# Substitutions in a nanobody directed at the endodeoxyribonuclease RusA

Target, the crossover junction endodeoxyribonuclease RusA from Oceanospirillales: MIEFSIPFPPSVNNITAVAKGRKIMSKRGRQFKKDAVAAIKPQYRGPVQTGRLALRLTLYPPCRRKRDIDNYSKGVLDAITAANVWADDELVDDIRVIRGPVVKGGACFVEISKFEGMS

Starting nanobody: QWQLVESGGGLVQAGGSLRLSCTASGFTISTRPMGWYRQTAGNEREWVALIFPNGSAIYADSVKGRFTISRDNAKNTVYLQMNSLKPEDTAVYYCTADILREDIYTRDQYWGQGTPVTVSS

Structure prediction before any mutation:
Amino acid sequence: MIEFSIPFPPSVNNITAVAKGRKIMSKRGRQFKKDAVAAIKPQYRGPVQTGRLALRLTLYPPCRRKRDIDNYSKGVLDAITAANVWADDELVDDIRVIRGPVVKGGACFVEISKFEGMS
Amino acid sequence: QWQLVESGGGLVQAGGSLRLSCTASGFTISTRPMGWYRQTAGNEREWVALIFPNGSAIYADSVKGRFTISRDNAKNTVYLQMNSLKPEDTAVYYCTADILREDIYTRDQYWGQGTPVTVSS
């Protein structure tokens, strides 16, 4: 079991911006990725995972504003990959996203395990 | 039955320190996020600190650098070390356990009865 906490991710709509008619990573997207990688490194010093994986995300929203929780996983997966926790996010066969209680400032807790297949 | 019991509150002068304890019974804290909230009269509960199963912790901006959350899994107890206390920290402090389980139909946050803290200037 691999476990770590990171900052609350931006929504998928906020990780990109449009510049000169093209999609690029937004300032929010870049800052989150930097901060999340920095948070992961001291919490995980193990090998790069290469087998099939299950992922559980717990989102601690910063306020009570309505949020569709399926919009908040992409930035997290990108940050986990950038931190060299796993070789590729394609390795994830099972993902669960859970809404936690409100925490001012927000947070996200990540749990990664081996995917055991269908039961 | 599941319970959280807070203790360690009291009256302290500004600049002083207190250590709050929260002992769980009926369930194990080791696999759960555990937290502290506080409440002043006429206001909603305000988040103070959260500790995750891996031992990482996060804090409200108003308490960063002054408060430390920790846990002792063998005693099934969570602590809040409060240093450099200010009159603004006066509140009833509640321990909470967040149920982040695979049970998608039940999501509870267990609370203790609270321990009062008064910081005099």

The site lay mainly on the target's β-strands and adjoining loops. From the binder's CDR2, L50, F52 and P53 covered a patch around target Y60 and F109, while binder N54 and S56 formed hydrogen bonds beside it. CDR3 rested on target P101, and the framework met target R64 and V102 to K104. Numbering is sequential along each chain, following no antibody scheme. All structures and outcomes below were computed from models of the interface, not measured.

## 1. I58R

I58R, in CDR2, ranked far worse than the starting nanobody, which remained the working design. Isoleucine had only grazed target V103 and A107, and the mutant could not be placed reliably. A long, charged side chain may fit poorly beside these nonpolar residues.

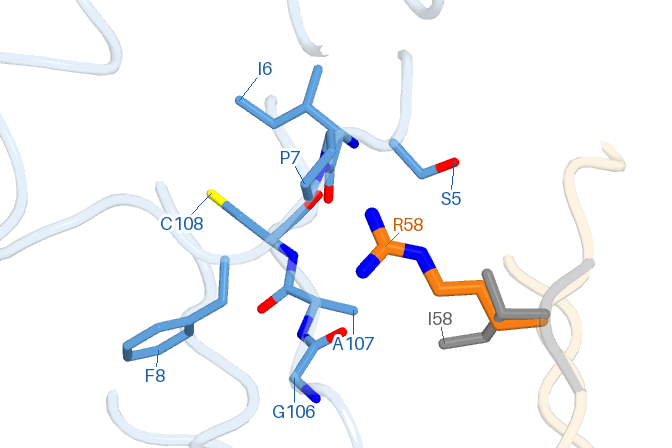
I58R on the earlier pose near target G106 and A107, with the old side chain gray, the new orange and target residues blue. The close-ups each come from a single predicted structure, whose polar contacts are dashed; the discussion ignores those that don't recur across predictions.

## 2. L100I

The CDR3 substitution L100I was predicted to be harmless, but was not kept. Leucine had brushed target R56 and I98, and its equally hydrophobic isomer settled against I98 to no evident advantage.

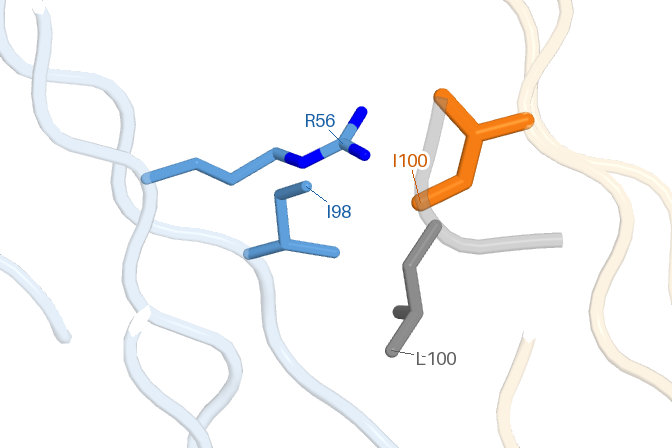
L100I beside target R56 and I98, with the old binder overlaid on the new pose.

## 3. P53N+R101K

P53N+R101K brought a predicted loss. In CDR2, P53 had rested against target F109, whereas R101 in CDR3 had no stable partner. The mutant's placement was uncertain. Replacing a nonpolar ring with an amide beside phenylalanine is a plausible cause, although neither substitution was tested alone.

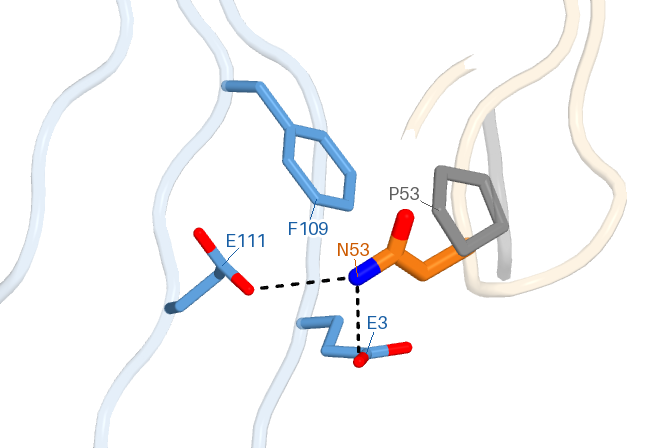
P53N with target E3, F109 and E111.

## 4. D98P

D98P was predicted to be very harmful. The CDR3 aspartate had lain against target P101, and no dependable pose emerged for the mutant. Proline restricts the backbone and removes its amide hydrogen, which may have distorted the base of the loop.

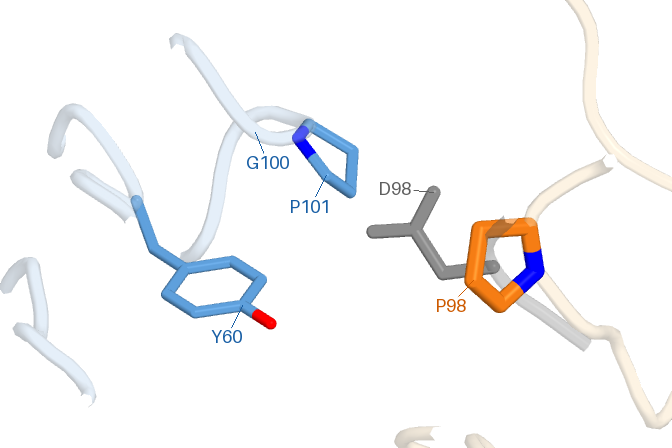
D98P on the earlier pose, near target Y60, G100 and P101.

## 5. S56H

With S56H in CDR2, the ranking hardly moved, and serine was retained. Histidine preserved the hydrogen bond to target S5 and also leaned on target Q43, suggesting room for a larger polar residue but little reward for it.

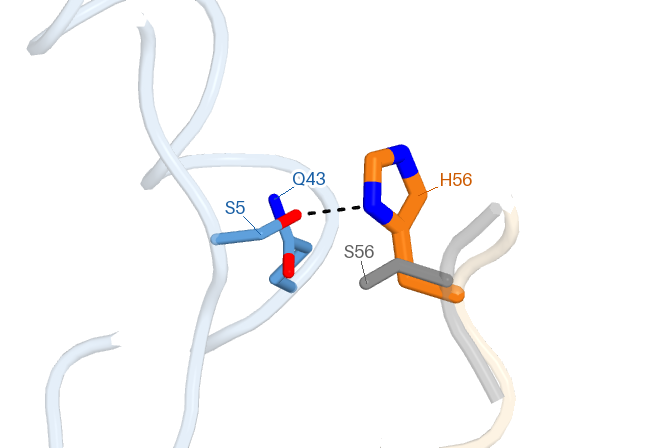
S56H with target S5 and Q43.

## 6. S56I+R107N

A large predicted loss followed S56I+R107N. Binder S56 had hydrogen-bonded to target S5, while R107 in CDR3 had skimmed target R99 and G100. The mutant complex could not be modelled with confidence. Unlike serine or histidine, isoleucine cannot form a side-chain hydrogen bond, but its effect could not be separated from that of R107N.

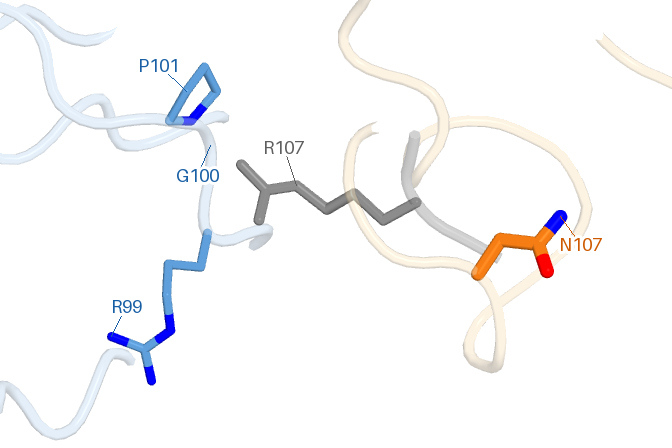
R107N near target R99, G100 and P101.

## 7. N54E

N54E ranked far worse. This CDR2 asparagine had lain against target E3, hydrogen-bonding to its backbone and to target Q43, whereas the mutant had no reliable placement. Glutamate lacks the amide's hydrogen-bond donor and may also have been repelled by E3.

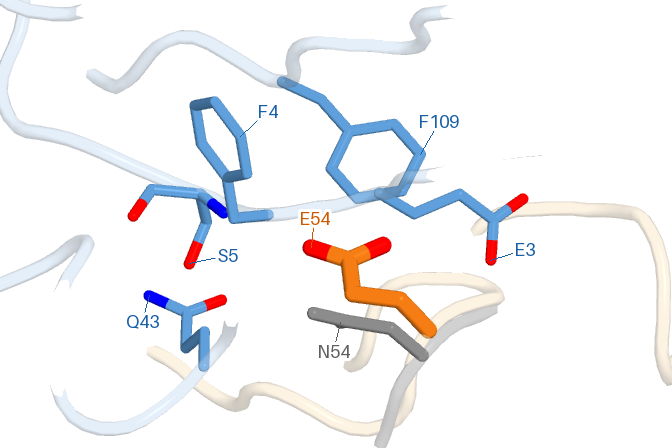
N54E on the earlier pose, near target E3, Q43 and F109.

## 8. N54S

N54S was also predicted to be very harmful, and its pose was uncertain. Because serine is neutral, charge alone could not account for this position's sensitivity. The side chain was probably too short to bridge target E3 and Q43 as asparagine had.

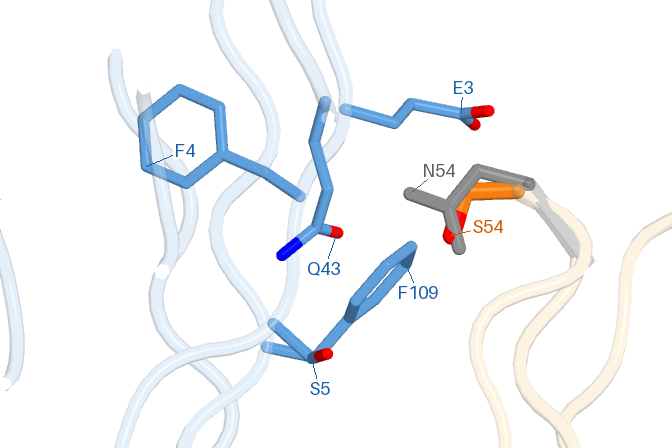
N54S on the earlier pose, beside target E3, S5 and Q43.

## 9. T106E+Q109L

T106E+Q109L, both in CDR3, gave a large predicted gain and became the working design. Threonine had made no lasting contact, whereas glutamate lay along target R99 and formed a salt bridge with it. Leucine kept glutamine's contact with target P101, offering the ring a more hydrophobic partner. Either substitution, or both, could have produced the gain.

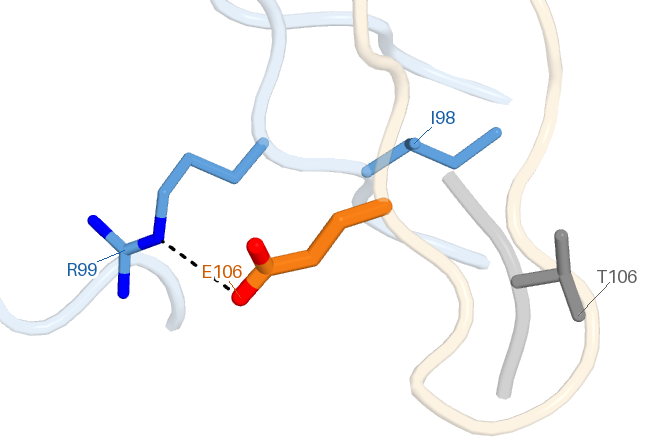
T106E beside target I98 and R99, with the old binder overlaid on the new pose.

## 10. I58R+Y105F

Against the new working design, I58R+Y105F ranked far worse. Arginine replaced isoleucine's faint contacts with a hydrogen bond to the backbone of target G106. In CDR3, Y105 had pressed against target R96, but phenylalanine only brushed target I98 and R99. A hydrogen bond from binder S56 to target Q43 also disappeared. I58R had been harmful alone, so the contribution of Y105F remained unclear.

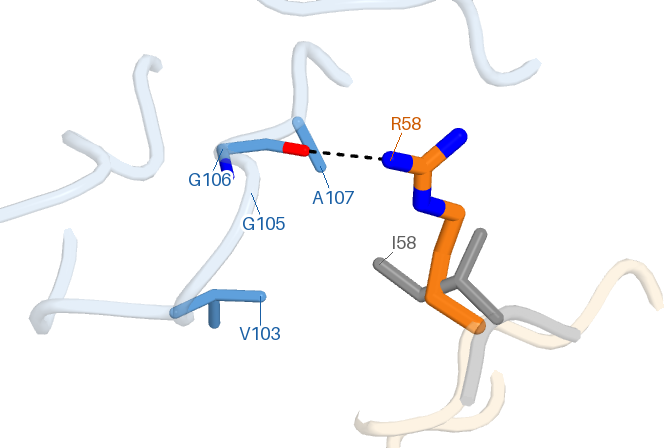
I58R with target V103, G105, G106 and A107.

## 11. F52Y

F52Y produced a large predicted loss. The CDR2 phenylalanine had nestled among target S5, Y60 and F109, and the mutant found no convincing pose. The added hydroxyl may have lacked room or a bonding partner in this largely aromatic patch.

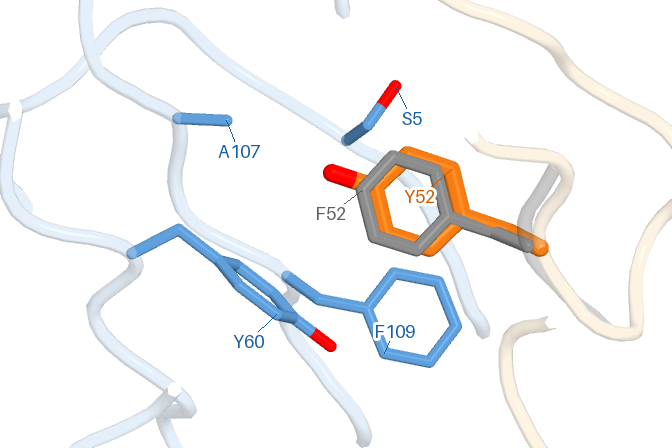
F52Y among target S5, Y60, A107 and F109.

## 12. Y105V

The Y105V mutant ranked far worse. Tyrosine had reached target R96, but the short, branched valine made no consistent contact. Binder R107 moved away from target R56 and lost its hydrogen bond to target T58, and binder S56 lost its bond to target Q43. The tyrosine may therefore have helped position CDR3.

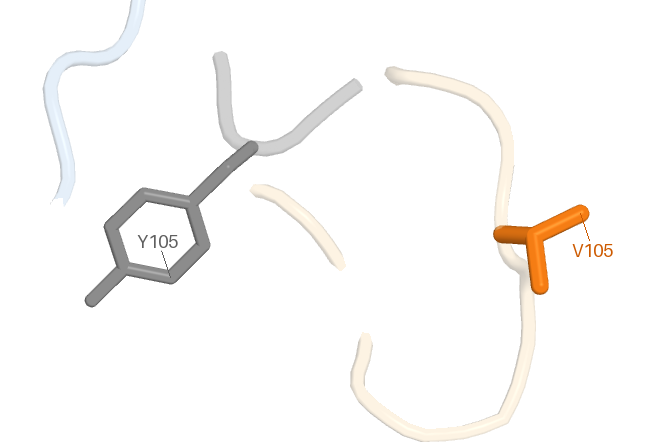
Y105V, with the old binder overlaid on the new pose.

## 13. D98E

D98E was predicted to be helpful and was carried forward. In the working design, the CDR3 aspartate had hydrogen-bonded to target Y60. Glutamate kept that bond and also packed against the tyrosine, probably because of its extra methylene. The bond from binder S56 to target Q43 vanished here too, suggesting that it was dispensable.

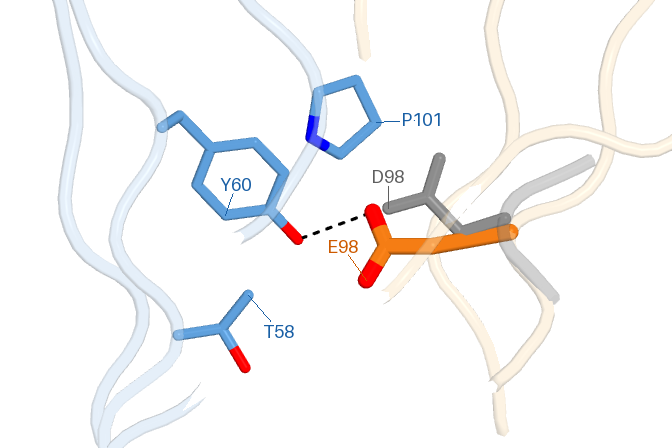
D98E with target T58, Y60 and P101.

## 14. F52W+E98R

F52W+E98R was predicted to be very harmful. Both original residues had contacted target Y60, and the mutant could not be positioned with confidence. Tryptophan may have crowded the aromatic patch, or arginine's length and opposite charge may have disrupted glutamate's contacts, but the pair did not distinguish these explanations.

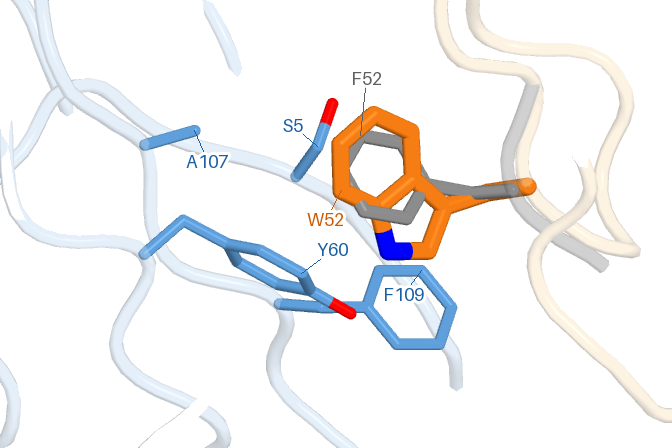
F52W on the earlier pose, among target S5, Y60 and F109.

## 15. N54D

N54D caused a large predicted loss. Aspartate lay against target F109 but made neither of asparagine's hydrogen bonds to target E3 and Q43. Elsewhere, binder L100 gained contact with target I98, and binder R107 formed a salt bridge with target E111, without compensating. Since aspartate closely matches asparagine in shape, the neutral amide itself appeared to matter.

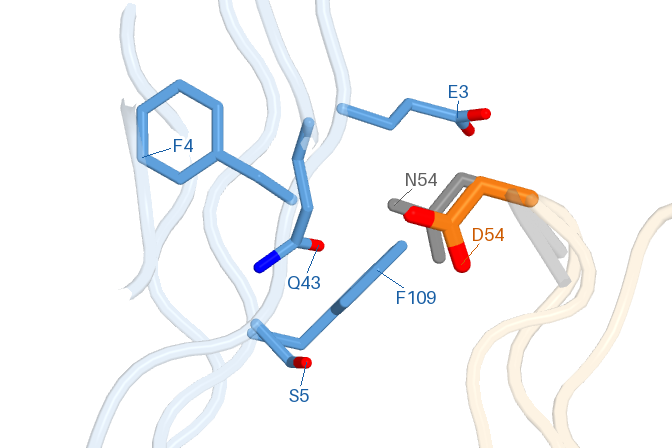
N54D near target E3, Q43 and F109.

## 16. L50F

L50F, in CDR2, ranked about the same and was not adopted. Phenylalanine kept leucine's contact with target Y60 and extended to target V103. Binder S56 regained its bond to target Q43, but framework W47 lost contact with target K104, so the changes may have cancelled out.

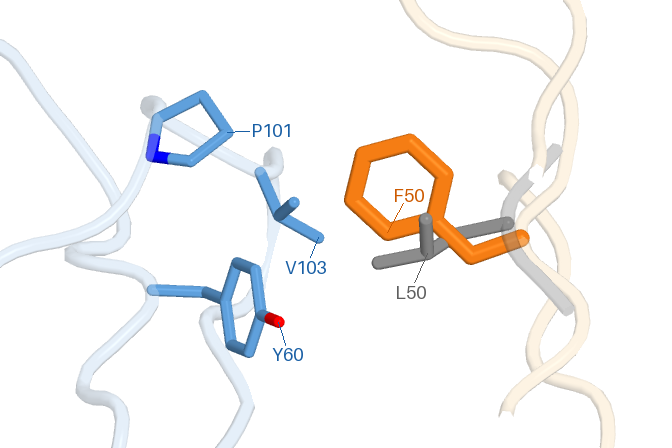
L50F with target Y60, P101 and V103.

## 17. N54Y

N54Y ranked far worse. Tyrosine lay against target M1 and E3 and bonded to E3 through its own backbone, but lacked asparagine's link to target Q43. Binder W47, F52 and P53 lost contact with target K104, S5 and F109, respectively, although binder Y105 gained a backbone bond with target R99. The bulky ring probably displaced CDR2.

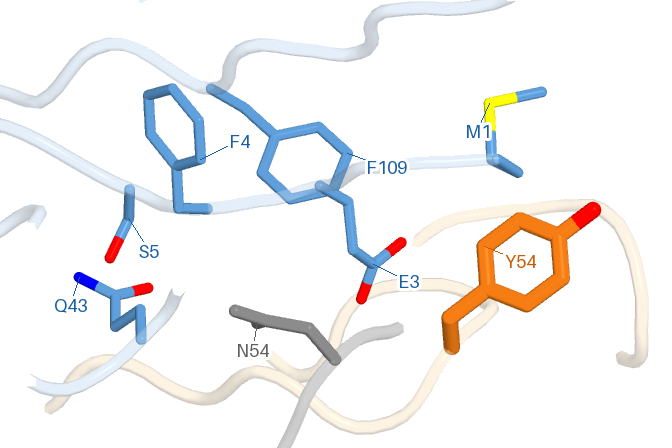
N54Y near target M1, E3, Q43 and F109.

## 18. R107Y

R107Y gave a predicted gain and was kept. In the working design, this CDR3 arginine had packed against target T58 and I98 and shared a backbone hydrogen bond with target R99, but sat near the positively charged target R56. Tyrosine preserved the packing and the backbone bond while giving up a hydrogen bond to T58. Relief of charge repulsion probably outweighed that cost.

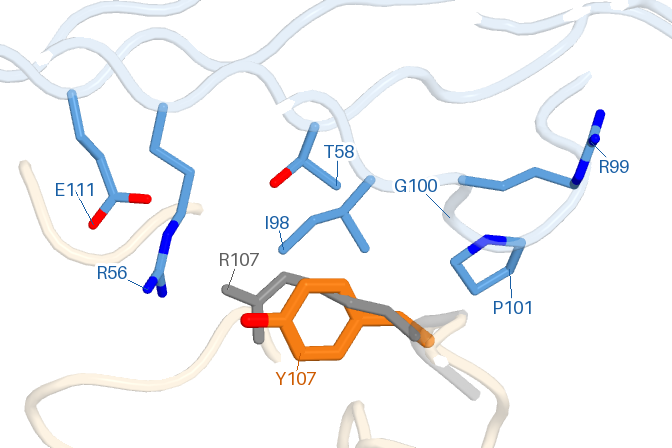
R107Y with target R56, T58, I98 and R99.

## The final design and the preferences of the site

The best design overall carried D98E+T106E+R107Y+Q109L. It ranked far better than the start, and its interface was predicted with confidence.

Final nanobody: QWQLVESGGGLVQAGGSLRLSCTASGFTISTRPMGWYRQTAGNEREWVALIFPNGSAIYADSVKGRFTISRDNAKNTVYLQMNSLKPEDTAVYYCTAEILREDIYEYDLYWGQGTPVTVSS

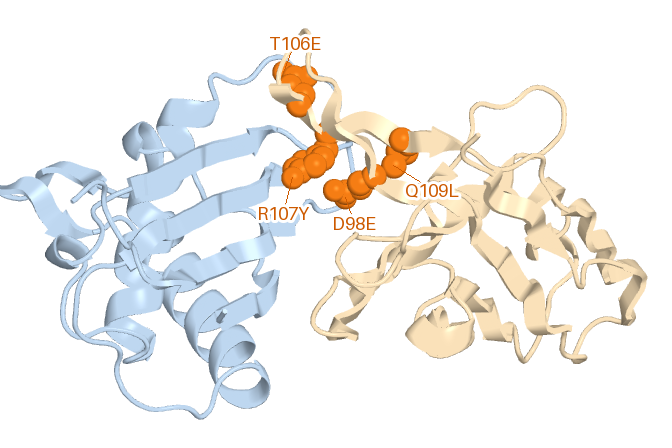
The final complex, with the target pale blue, the binder pale orange and the side chains that differ from the start as orange spheres.

In CDR2, the predictions favored a close nonpolar fit over target Y60 and F109, supplied by F52, P53 and either leucine or phenylalanine at position 50. Beside these, they favored asparagine at 54 to bridge target E3 and Q43, and serine or histidine at 56 to bond with target S5. Framework E44 paired with target R64, and W47 covered target V103 and K104, although neither binder position was varied.

In CDR3, the predictions favored glutamate at 98 against target Y60, tyrosine at 105, which finally rested on target I98, and tyrosine over arginine at 107, near target R56. Glutamate at 106 and leucine at 109, facing target R99 and P101, were favored as a pair. The models argued against every tested replacement of binder N54, as well as tyrosine at 52, arginine at 58, proline at 98 and valine at 105.